A nanobody against an antibiotic biosynthesis monooxygenase: side-chain swaps at a helical site

An exposed arginine stands out on the chosen face of the target, its positive charge set among proline, isoleucine, leucine and alanine side chains on neighboring helices. A binder here has to cover greasy surface while coping with charge. The target is an antibiotic biosynthesis monooxygenase from Alphaproteobacteria, and the binder is a nanobody, a single antibody domain that binds mainly through three loops (CDR1 to CDR3). Every structure and every outcome described here was computed; nothing was measured in a laboratory.

Target sequence: MFTRTALFEGKILEGQEDAFFSAVEERLLPIWQRLPRAQNVRLYRPVRRDADAPEIFLVLEIDYPSIEAIEEAMASPERELAKSAHEAIMSMYEGRHYHLVSRRLADARPSD

Starting nanobody sequence: EVQLVESGGGLVQAGGSLRLSCVASGIITNLNFVAWYRQPPGNERDWVATILGDFTMYADSVKGRFTVSRDNAKNTLYLQMNSLEPEDTATYYCWDLDRNIWGQGTLVTVSS

Structure prediction before any mutation:
């Protein structure tokens, strides 16, 4: 099990936070949910960070069964569409985004 | 089973107009998340336009010349193409993102 994580670093422009998250949820999430081979999609709005941590304002996680599945998703028309939809909202924030691909080491439950 | 059928393609002079239709059949009751793509001869399939619920997006190369629209009563997606250029020559495909189905395409040829 692998997760491709998108980290959005920077800041949402003043007064555009609600509009930005609405646009992400209404315009991007439906496309991300349809990426080929994707097994789960998680979207996070960070609410706290350490003082010297990067200013991350949005986190997207998508689970895949393999690296090959990620490559298939990245070559897909769905991914091309997601890229175009993202460009339409780039005016609402300043910054950059980048990706990590991680292999899941554990998915453990807390003890009762 | 669900099908998408494109029509309205043909030969047109540069500067002319065409209206493409994409009719959904079978158990489709709505066209919420739909797109137009095109494949120029000998090239990869390129994005043209998308409807995401009430939101529309266009590729830069067609913005201002093409208009995408939808008639839910007829389960039909339209692409109005104006000011056509030889570079618009391609097979045009519609795509239903919800169901991940593509039409068979309709050929548009723009002569100089």
């Amino acid at each position: 099990m692998f997760t491709r994580t998108a980290l959005f670093e920077g800041k949402i422009l003043e007064g555009q936070e609600d509009a930005f998250f609405s646009a992400v949820e209404e315009r991007l999430l439906p496309i991300w949910q349809r990426l080929p081979r994707a097994q789960n999609v998680r979207l996070y709005r960070p609410v706290r960070r350490d003082a010297d941590a990067p200013e991350i304002f949005l986190v997207l996680e998508i689970d895949y069964p393999s690296i090959e599945a990620i490559e298939e998703a990245m070559a897909s028309p769905e991914r091309e569409l997601a890229k175009s939809a993202h460009e339409a909202i780039m005016s609402m924030y300043e910054g950059r985004h980048y990706h990590l691909v991680s292999r899941r080491l554990a998915d453990a439950r807390p003890s009762d | 089973e669900v099908q998408l059928v494109e029509s309205g393609g043909g030969l047109v002079q540069a500067g002319g107009s065409l209206r493409l239709s994409c009719v959904a059949s079978g158990i489709i009751t709505n066209l919420n998340f739909v797109a137009w793509y095109r494949q120029p001869p000998g090239n990869e399939r390129d994005w043209v336009a998308t409807i995401l619920g009430d939101f529309t997006m266009y590729a830069d190369s067609v913005k201002g010349r093409f208009t995408v629209s939808r008639d839910n009563a007829k389960n039909t997606l339209y692409l109005q193409m104006n000011s056509l250029e030889p570079e618009d020559t391609a097979t045009y495909y519609c795509w239903d993102l919800d169901r991940n189905i593509w039409g068979q395409g309709t050929l548009v040829t723009v002569s100089s």

Residues are numbered sequentially along each chain, not by an antibody scheme. The arginine is the target's Arg34, and in the starting model the binder's Asp98, in CDR3, formed a salt bridge with it. Nearby in CDR3, Leu97 packed on the target's Leu81, and Trp95 lay against Pro77 and Glu78. From CDR1, Phe33 covered Pro30. CDR2 supplied Thr50 against Leu81, Leu52 against Arg27 and Ile31, Phe55 against Arg27, and Met57 against Ser84 and Ala85. Three framework residues completed the interface: Tyr37 and Trp102 at Pro77, and Trp47 at Leu81 and Ser84. Each design below was built from the working design, meaning the best one so far, and was compared with it.

The first design placed leucine in place of Phe55, the CDR2 residue resting on the target's Arg27. Predicted affinity decreased, and the starting nanobody remained the working design. The model gave no reliable placement for the new side chain. Leucine is greasy but lacks an aromatic ring, and the loss of that flat surface beside Arg27 may explain the result.

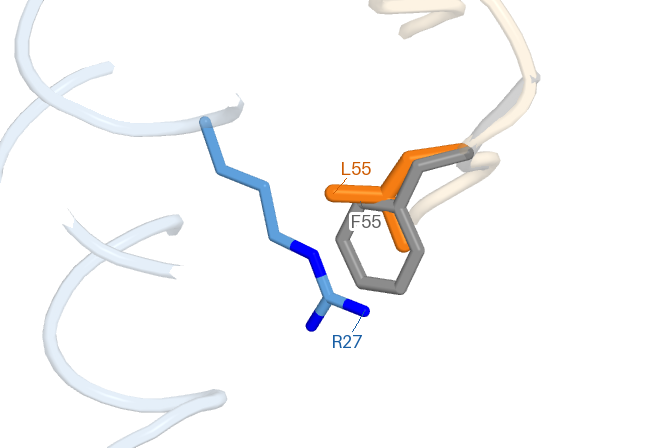
Leucine in place of the binder's Phe55, with the old side chain in gray, the new one in orange and the target's Arg27 in blue. Dashes in these pictures mark polar contacts in a single prediction; the text follows the consensus of the predictions, so the two can differ.

The next design made two swaps, tryptophan in place of Phe55 and arginine in place of Asp98 in CDR3. Together they were predicted to diminish binding, so neither was kept. Phe55 had packed on Arg27 and Asp98 had paired with Arg34, but the variant's own contacts could not be read with confidence. Arginine at 98 would replace an attraction to Arg34 with a repulsion between like charges, a plausible cause, although the pair of swaps does not show which one did the harm.

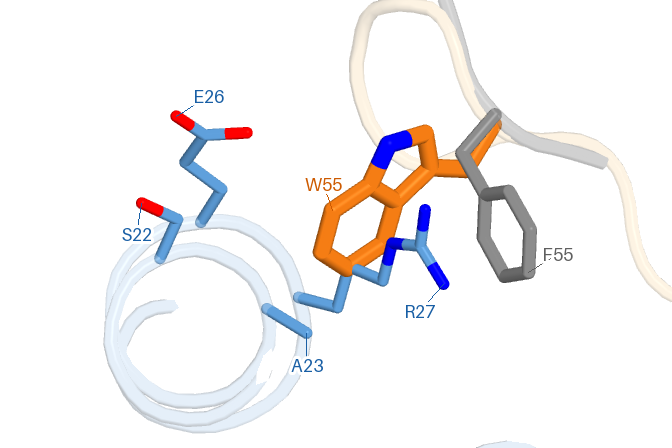
Tryptophan in place of the binder's Phe55, shown with the target's Ala23, Glu26 and Arg27.

Isoleucine in place of Phe33, in CDR1, came next. Predicted binding was essentially unchanged, and the working design stayed as it was. Phenylalanine had packed on the target's Pro30, and isoleucine did the same. Both side chains are nonpolar, which probably sufficed for this one contact.

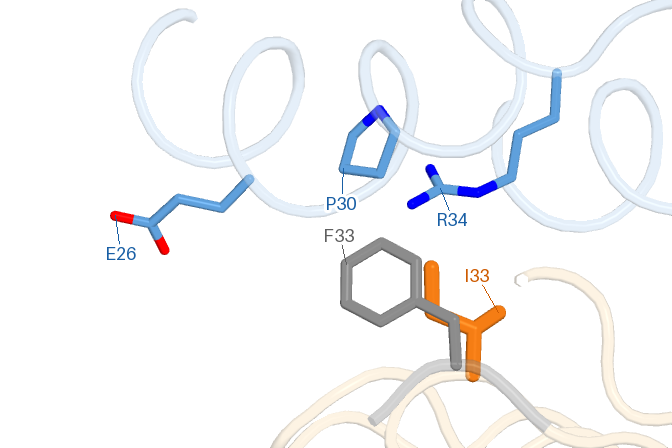
Isoleucine in place of the binder's Phe33, shown with the target's Glu26, Pro30 and Arg34.

Attention then moved to CDR3, with tyrosine in place of Leu97. The modelled interaction became much stronger, and this design became the working design. Leucine had packed on Leu81 alone, whereas tyrosine packed on both Leu81 and Arg34. A larger aromatic side chain can cover a greasy neighbor and also lie against an arginine, which likely helped. The whole pose shifted as well: Trp47 gained contact with Glu80, Leu52 exchanged Ile31 for Pro30, and Phe55 reached Ala85, while Tyr37 lost a hydrogen bond to the backbone of Pro77 and Trp95 lost its packing there. The gain therefore cannot be assigned to the new side chain's contacts alone.

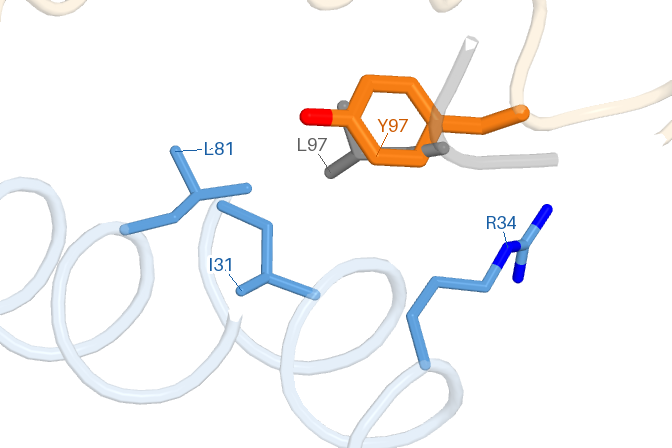
Tyrosine in place of the binder's Leu97, shown with the target's Ile31, Arg34 and Leu81.

With Tyr97 in place, the next design put isoleucine in place of Leu52 in CDR2. This brought a large predicted loss, and the swap was dropped. Leu52 had packed on the target's Arg27 and Pro30; no dependable position was modelled for isoleucine. The two side chains are equally greasy and differ mainly in where they branch, so shape is a possible cause, but the contacts do not settle it.

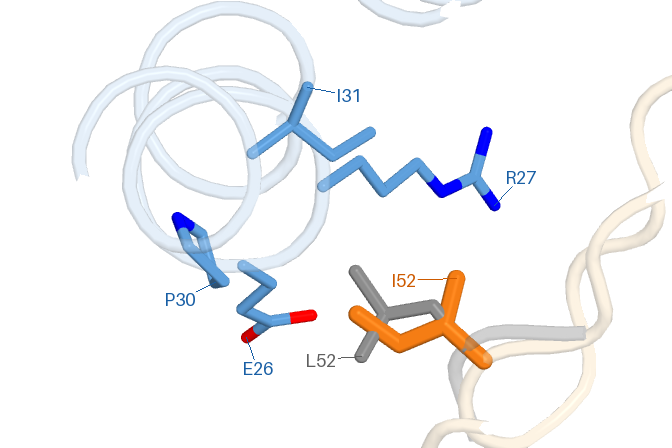
Isoleucine in place of the binder's Leu52, shown with the target's Glu26, Arg27, Pro30 and Ile31.

Another double swap followed: serine in place of Phe33 and aspartate in place of Thr50, at the start of CDR2. Predicted affinity decreased sharply, and the working design was retained. Phe33 had packed on Pro30 and Ile31, and Thr50 on Leu81, while the variant yielded no trustworthy contacts at either position. A small polar group and a negative charge are both poor matches for nonpolar neighbors. Which of them mattered more cannot be told.

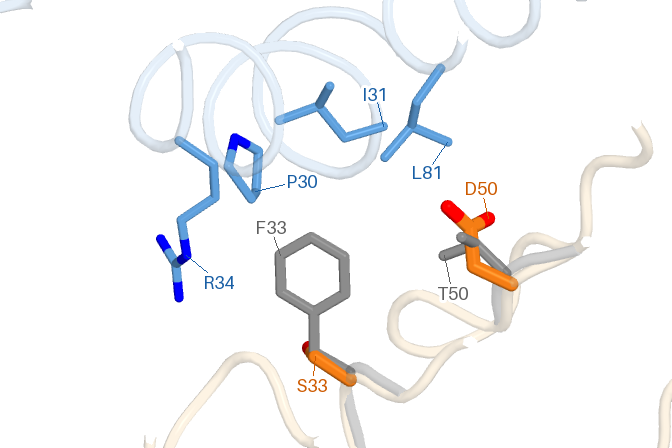
Serine in place of the binder's Phe33 and aspartate in place of Thr50, shown with the target's Pro30, Ile31, Arg34 and Leu81.

Tryptophan was then placed at two neighboring contact points, in place of Phe33 and in place of Leu52. Predicted binding was far weaker, and neither swap was carried forward. Phe33 had lain on Pro30 and Ile31, and Leu52 on Arg27 and Pro30. The model could not place either tryptophan with confidence. Both residues met Pro30, so two bulkier side chains may have crowded the same small area.

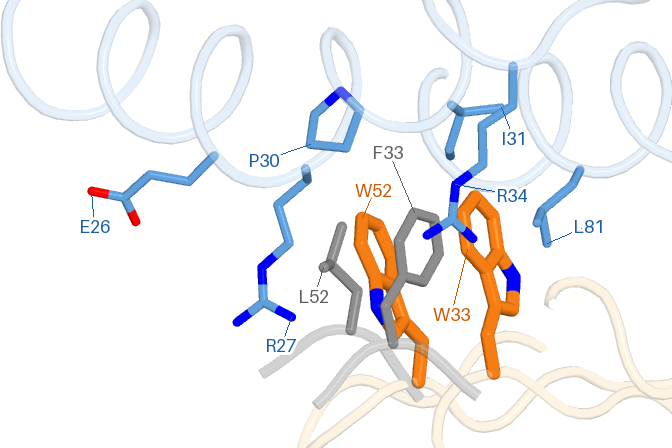
Tryptophan in place of both Phe33 and Leu52 of the binder, shown with the target's Arg27, Pro30, Ile31 and Arg34.

The following design tested charge at the CDR1 position, with arginine in place of Phe33. The modelled interaction became much weaker, leaving the working design unchanged. In place of an aromatic ring on Pro30 and Ile31, this swap brought a positive charge to greasy surface close to the target's own Arg34. That mismatch is a likely reason, although the new side chain had no settled position in the model.

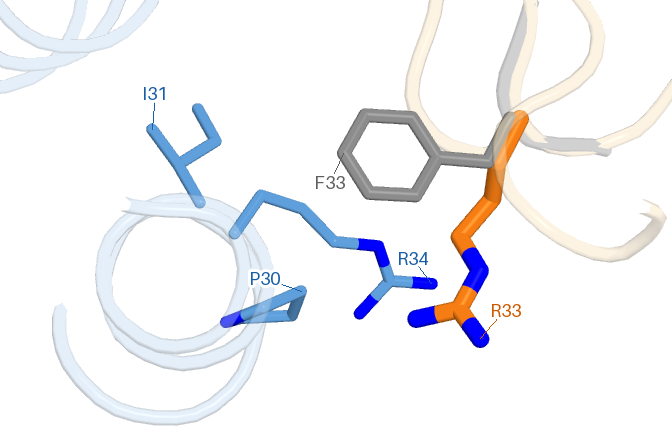
Arginine in place of the binder's Phe33, shown with the target's Pro30, Ile31 and Arg34.

Tryptophan in place of Phe55 was tried again, this time as a single swap and with Tyr97 present. Predicted binding was stronger, and the design became the working design. The contacts do not explain the gain: phenylalanine had packed on Arg27, Ala85 and Ala88, whereas tryptophan was credited only with Arg27. Its larger aromatic surface could still suit this region, but that is a tentative reading.

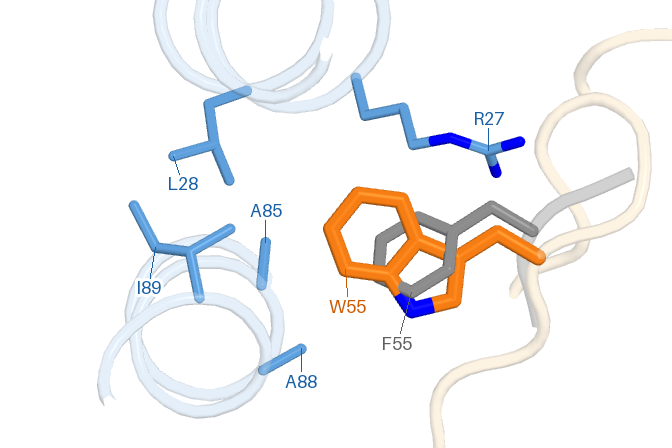
Tryptophan in place of the binder's Phe55, shown with the target's Arg27, Leu28, Ala85, Ala88 and Ile89.

Position 97 was then revisited, with isoleucine in place of Tyr97. There was a large predicted loss, and tyrosine was kept. Tyr97 had packed on Arg34 and Leu81 while its backbone formed a hydrogen bond to Arg34; isoleucine made only marginal contact with either residue. Elsewhere, Trp95 regained packing on Pro77 and Glu78, and Tyr37 exchanged a hydrogen bond to Glu78 for one to the backbone of Pro77, but Phe33 lost Pro30 and Trp47 lost Pro77. The smaller, nonaromatic side chain probably left too little surface against Arg34 and Leu81.

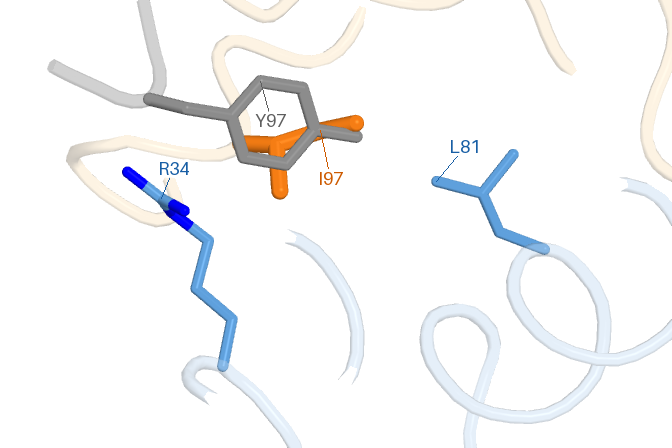
Isoleucine in place of the binder's Tyr97, shown with the target's Arg34 and Leu81.

The next design paired tryptophan in place of Phe33 with isoleucine in place of Leu52. The pair was predicted to diminish binding greatly, and the working design stood. Phe33 had packed on Pro30 and Ile31, and Leu52 on Arg27 and Ile31; neither replacement was given a reliable position. A poor fit of the altered shapes around Ile31 is possible, but the two effects cannot be separated.

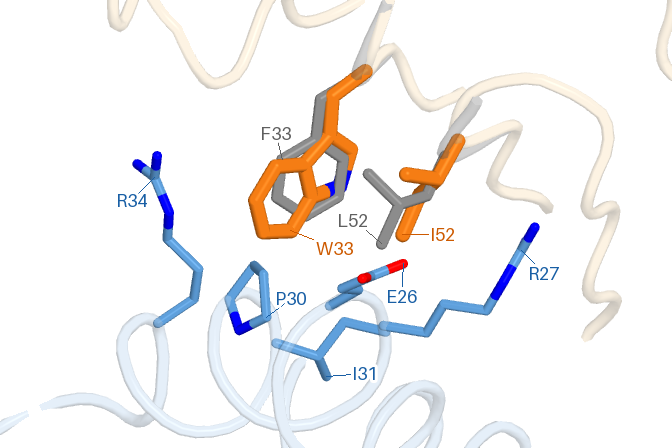
Tryptophan in place of the binder's Phe33 and isoleucine in place of Leu52, shown with the target's Arg27, Pro30, Ile31 and Arg34.

Isoleucine in place of Leu52 then appeared with a different partner, leucine in place of Met57, also in CDR2. Predicted affinity increased, and both swaps entered the working design. Ile52 packed on Arg27, Pro30 and Ile31, and its backbone formed a hydrogen bond to Arg27. Position 57 kept Leu81 and Ala85 and exchanged Ile31 for Ser84. In the same model, Asp54 formed a salt bridge with Arg27, and Trp55 reached Ala23 and Ile89. The two side chains may fit together better than either fits with the older partner, but leucine at 57 was never tested alone, so the credit is shared.

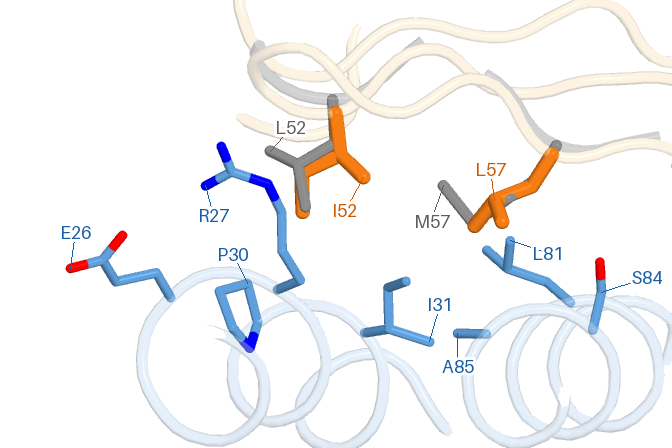
Isoleucine in place of the binder's Leu52 and leucine in place of Met57, shown with the target's Arg27, Pro30, Ile31, Leu81, Ser84 and Ala85.

Leucine in place of Phe33 was the next single swap. Predicted binding was much weaker, and phenylalanine remained. By now Phe33 packed on Pro30, Ile31 and Arg34, while leucine only grazed Pro30; Leu57 also lost Ser84. Leucine is nonpolar but offers no aromatic ring to spread over these three residues, a probable reason for the drop.

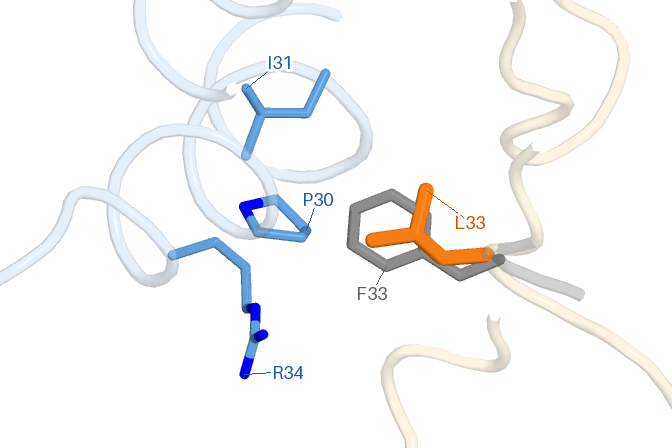
Leucine in place of the binder's Phe33, shown with the target's Pro30, Ile31 and Arg34.

Two CDR2 swaps followed, glutamate in place of Gly53 and serine in place of Leu57. Predicted affinity decreased by a large margin, and neither was adopted. Gly53 had made only slight contact with Arg27, whereas Leu57 had packed on Leu81, Ser84 and Ala85. No firm contacts were modelled for the replacements. Serine's small polar side chain is a poor substitute for leucine against Leu81 and Ala85, but the share owed to glutamate is unknown.

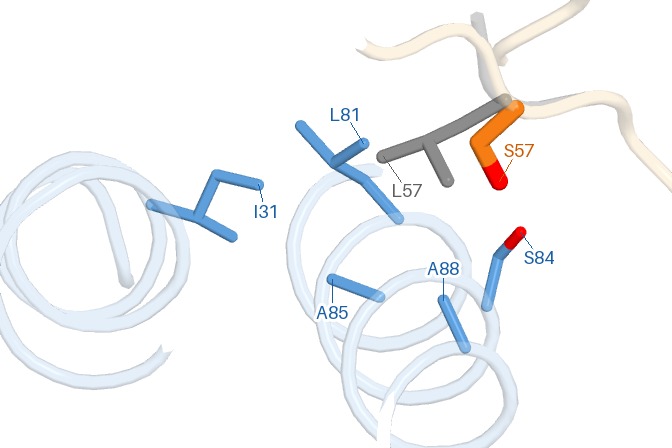
Serine in place of the binder's Leu57, shown with the target's Ile31, Leu81, Ser84, Ala85 and Ala88.

In CDR3, phenylalanine was placed both in place of Tyr97 and in place of Asp98. This combination gave a predicted loss, and the working design was unchanged. Phe97 still packed on Arg34 but exchanged Leu81 for Pro30. Position 98 had no steady contact with the target before or after. Losing tyrosine's polar hydroxyl group may have contributed, though the change at 98 clouds that inference.

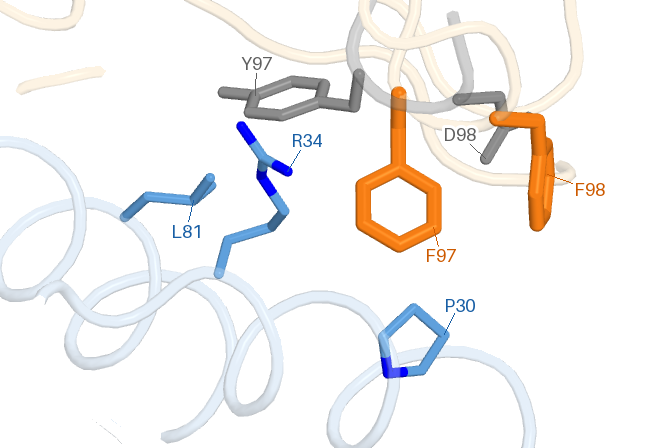
Phenylalanine in place of both Tyr97 and Asp98 of the binder, shown with the target's Pro30, Arg34 and Leu81.

A swap at the edge of the interface came next, serine in place of Ala59 in CDR2. Predicted binding held steady, and alanine was retained. Both side chains just met the target's Glu80. They are also similar in size, so a small change in polarity at so slight a contact probably had little to act on.

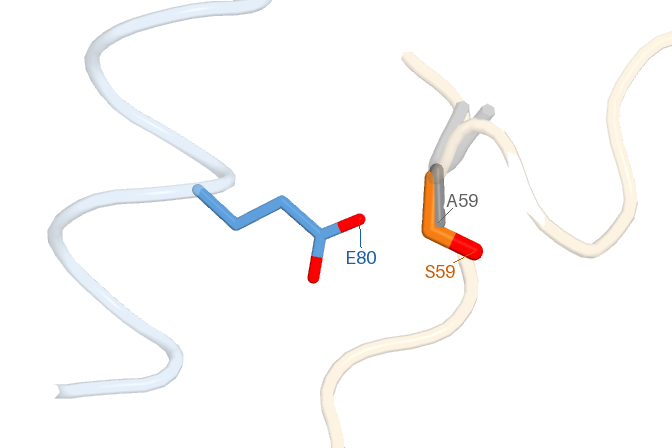
Serine in place of the binder's Ala59, shown with the target's Glu80.

Isoleucine in place of Leu57 returned to the center of CDR2. The modelled interaction became far weaker, and leucine was kept. Leu57 had packed on Leu81, Ser84 and Ala85, but isoleucine received no dependable placement. As the two are equally nonpolar, greasiness alone cannot account for the result; a difference in shape may.

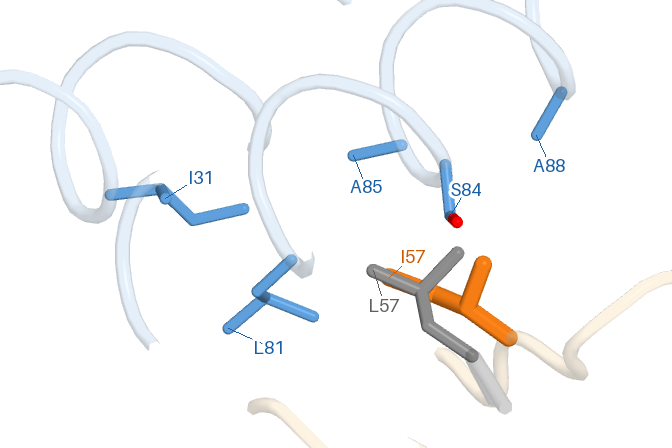
Isoleucine in place of the binder's Leu57, shown with the target's Ile31, Leu81, Ser84, Ala85 and Ala88.

The best design overall was therefore the one carrying Ile52, Trp55, Leu57 and Tyr97, with a large predicted gain over the starting nanobody.

Final nanobody sequence: EVQLVESGGGLVQAGGSLRLSCVASGIITNLNFVAWYRQPPGNERDWVATIIGDWTLYADSVKGRFTVSRDNAKNTLYLQMNSLEPEDTATYYCWDYDRNIWGQGTLVTVSS

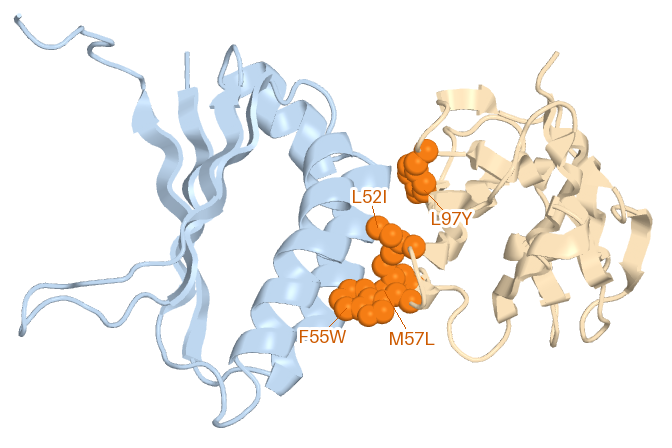
The whole final complex, with the target in pale blue, the binder in pale orange and the side chains that differ from the start as orange spheres.

The predictions favor a binder that lays a continuous nonpolar and aromatic surface across these helices. In CDR1, position 33 favored phenylalanine, on Pro30, Ile31 and Arg34. Isoleucine matched it only in the starting design, and leucine or arginine alone cost much in later ones. In CDR3, position 97 favored tyrosine, on Arg34 and Leu81; leucine and isoleucine were much poorer, and phenylalanine was tested only alongside a change at 98. In CDR2, position 55 favored a large aromatic side chain, and tryptophan improved on phenylalanine once Tyr97 was present. Positions 52 and 57 are best treated as a pair: isoleucine at 52 succeeded only with leucine at 57, where isoleucine failed and serine, tested with Glu53, did too.

Charge appears to help mainly at the rim, where the final model paired the binder's Asp54 with Arg27 and its Lys63 with Glu87. The binder's Asp60, however, sat near Glu87 with the same charge, an untested weak point. The predictions advise against positive charge facing Arg34, clearly at position 33 and less certainly at 98, where the evidence came from a double swap. They also caution against small polar or charged groups over the greasy center, though those too were tested only in pairs.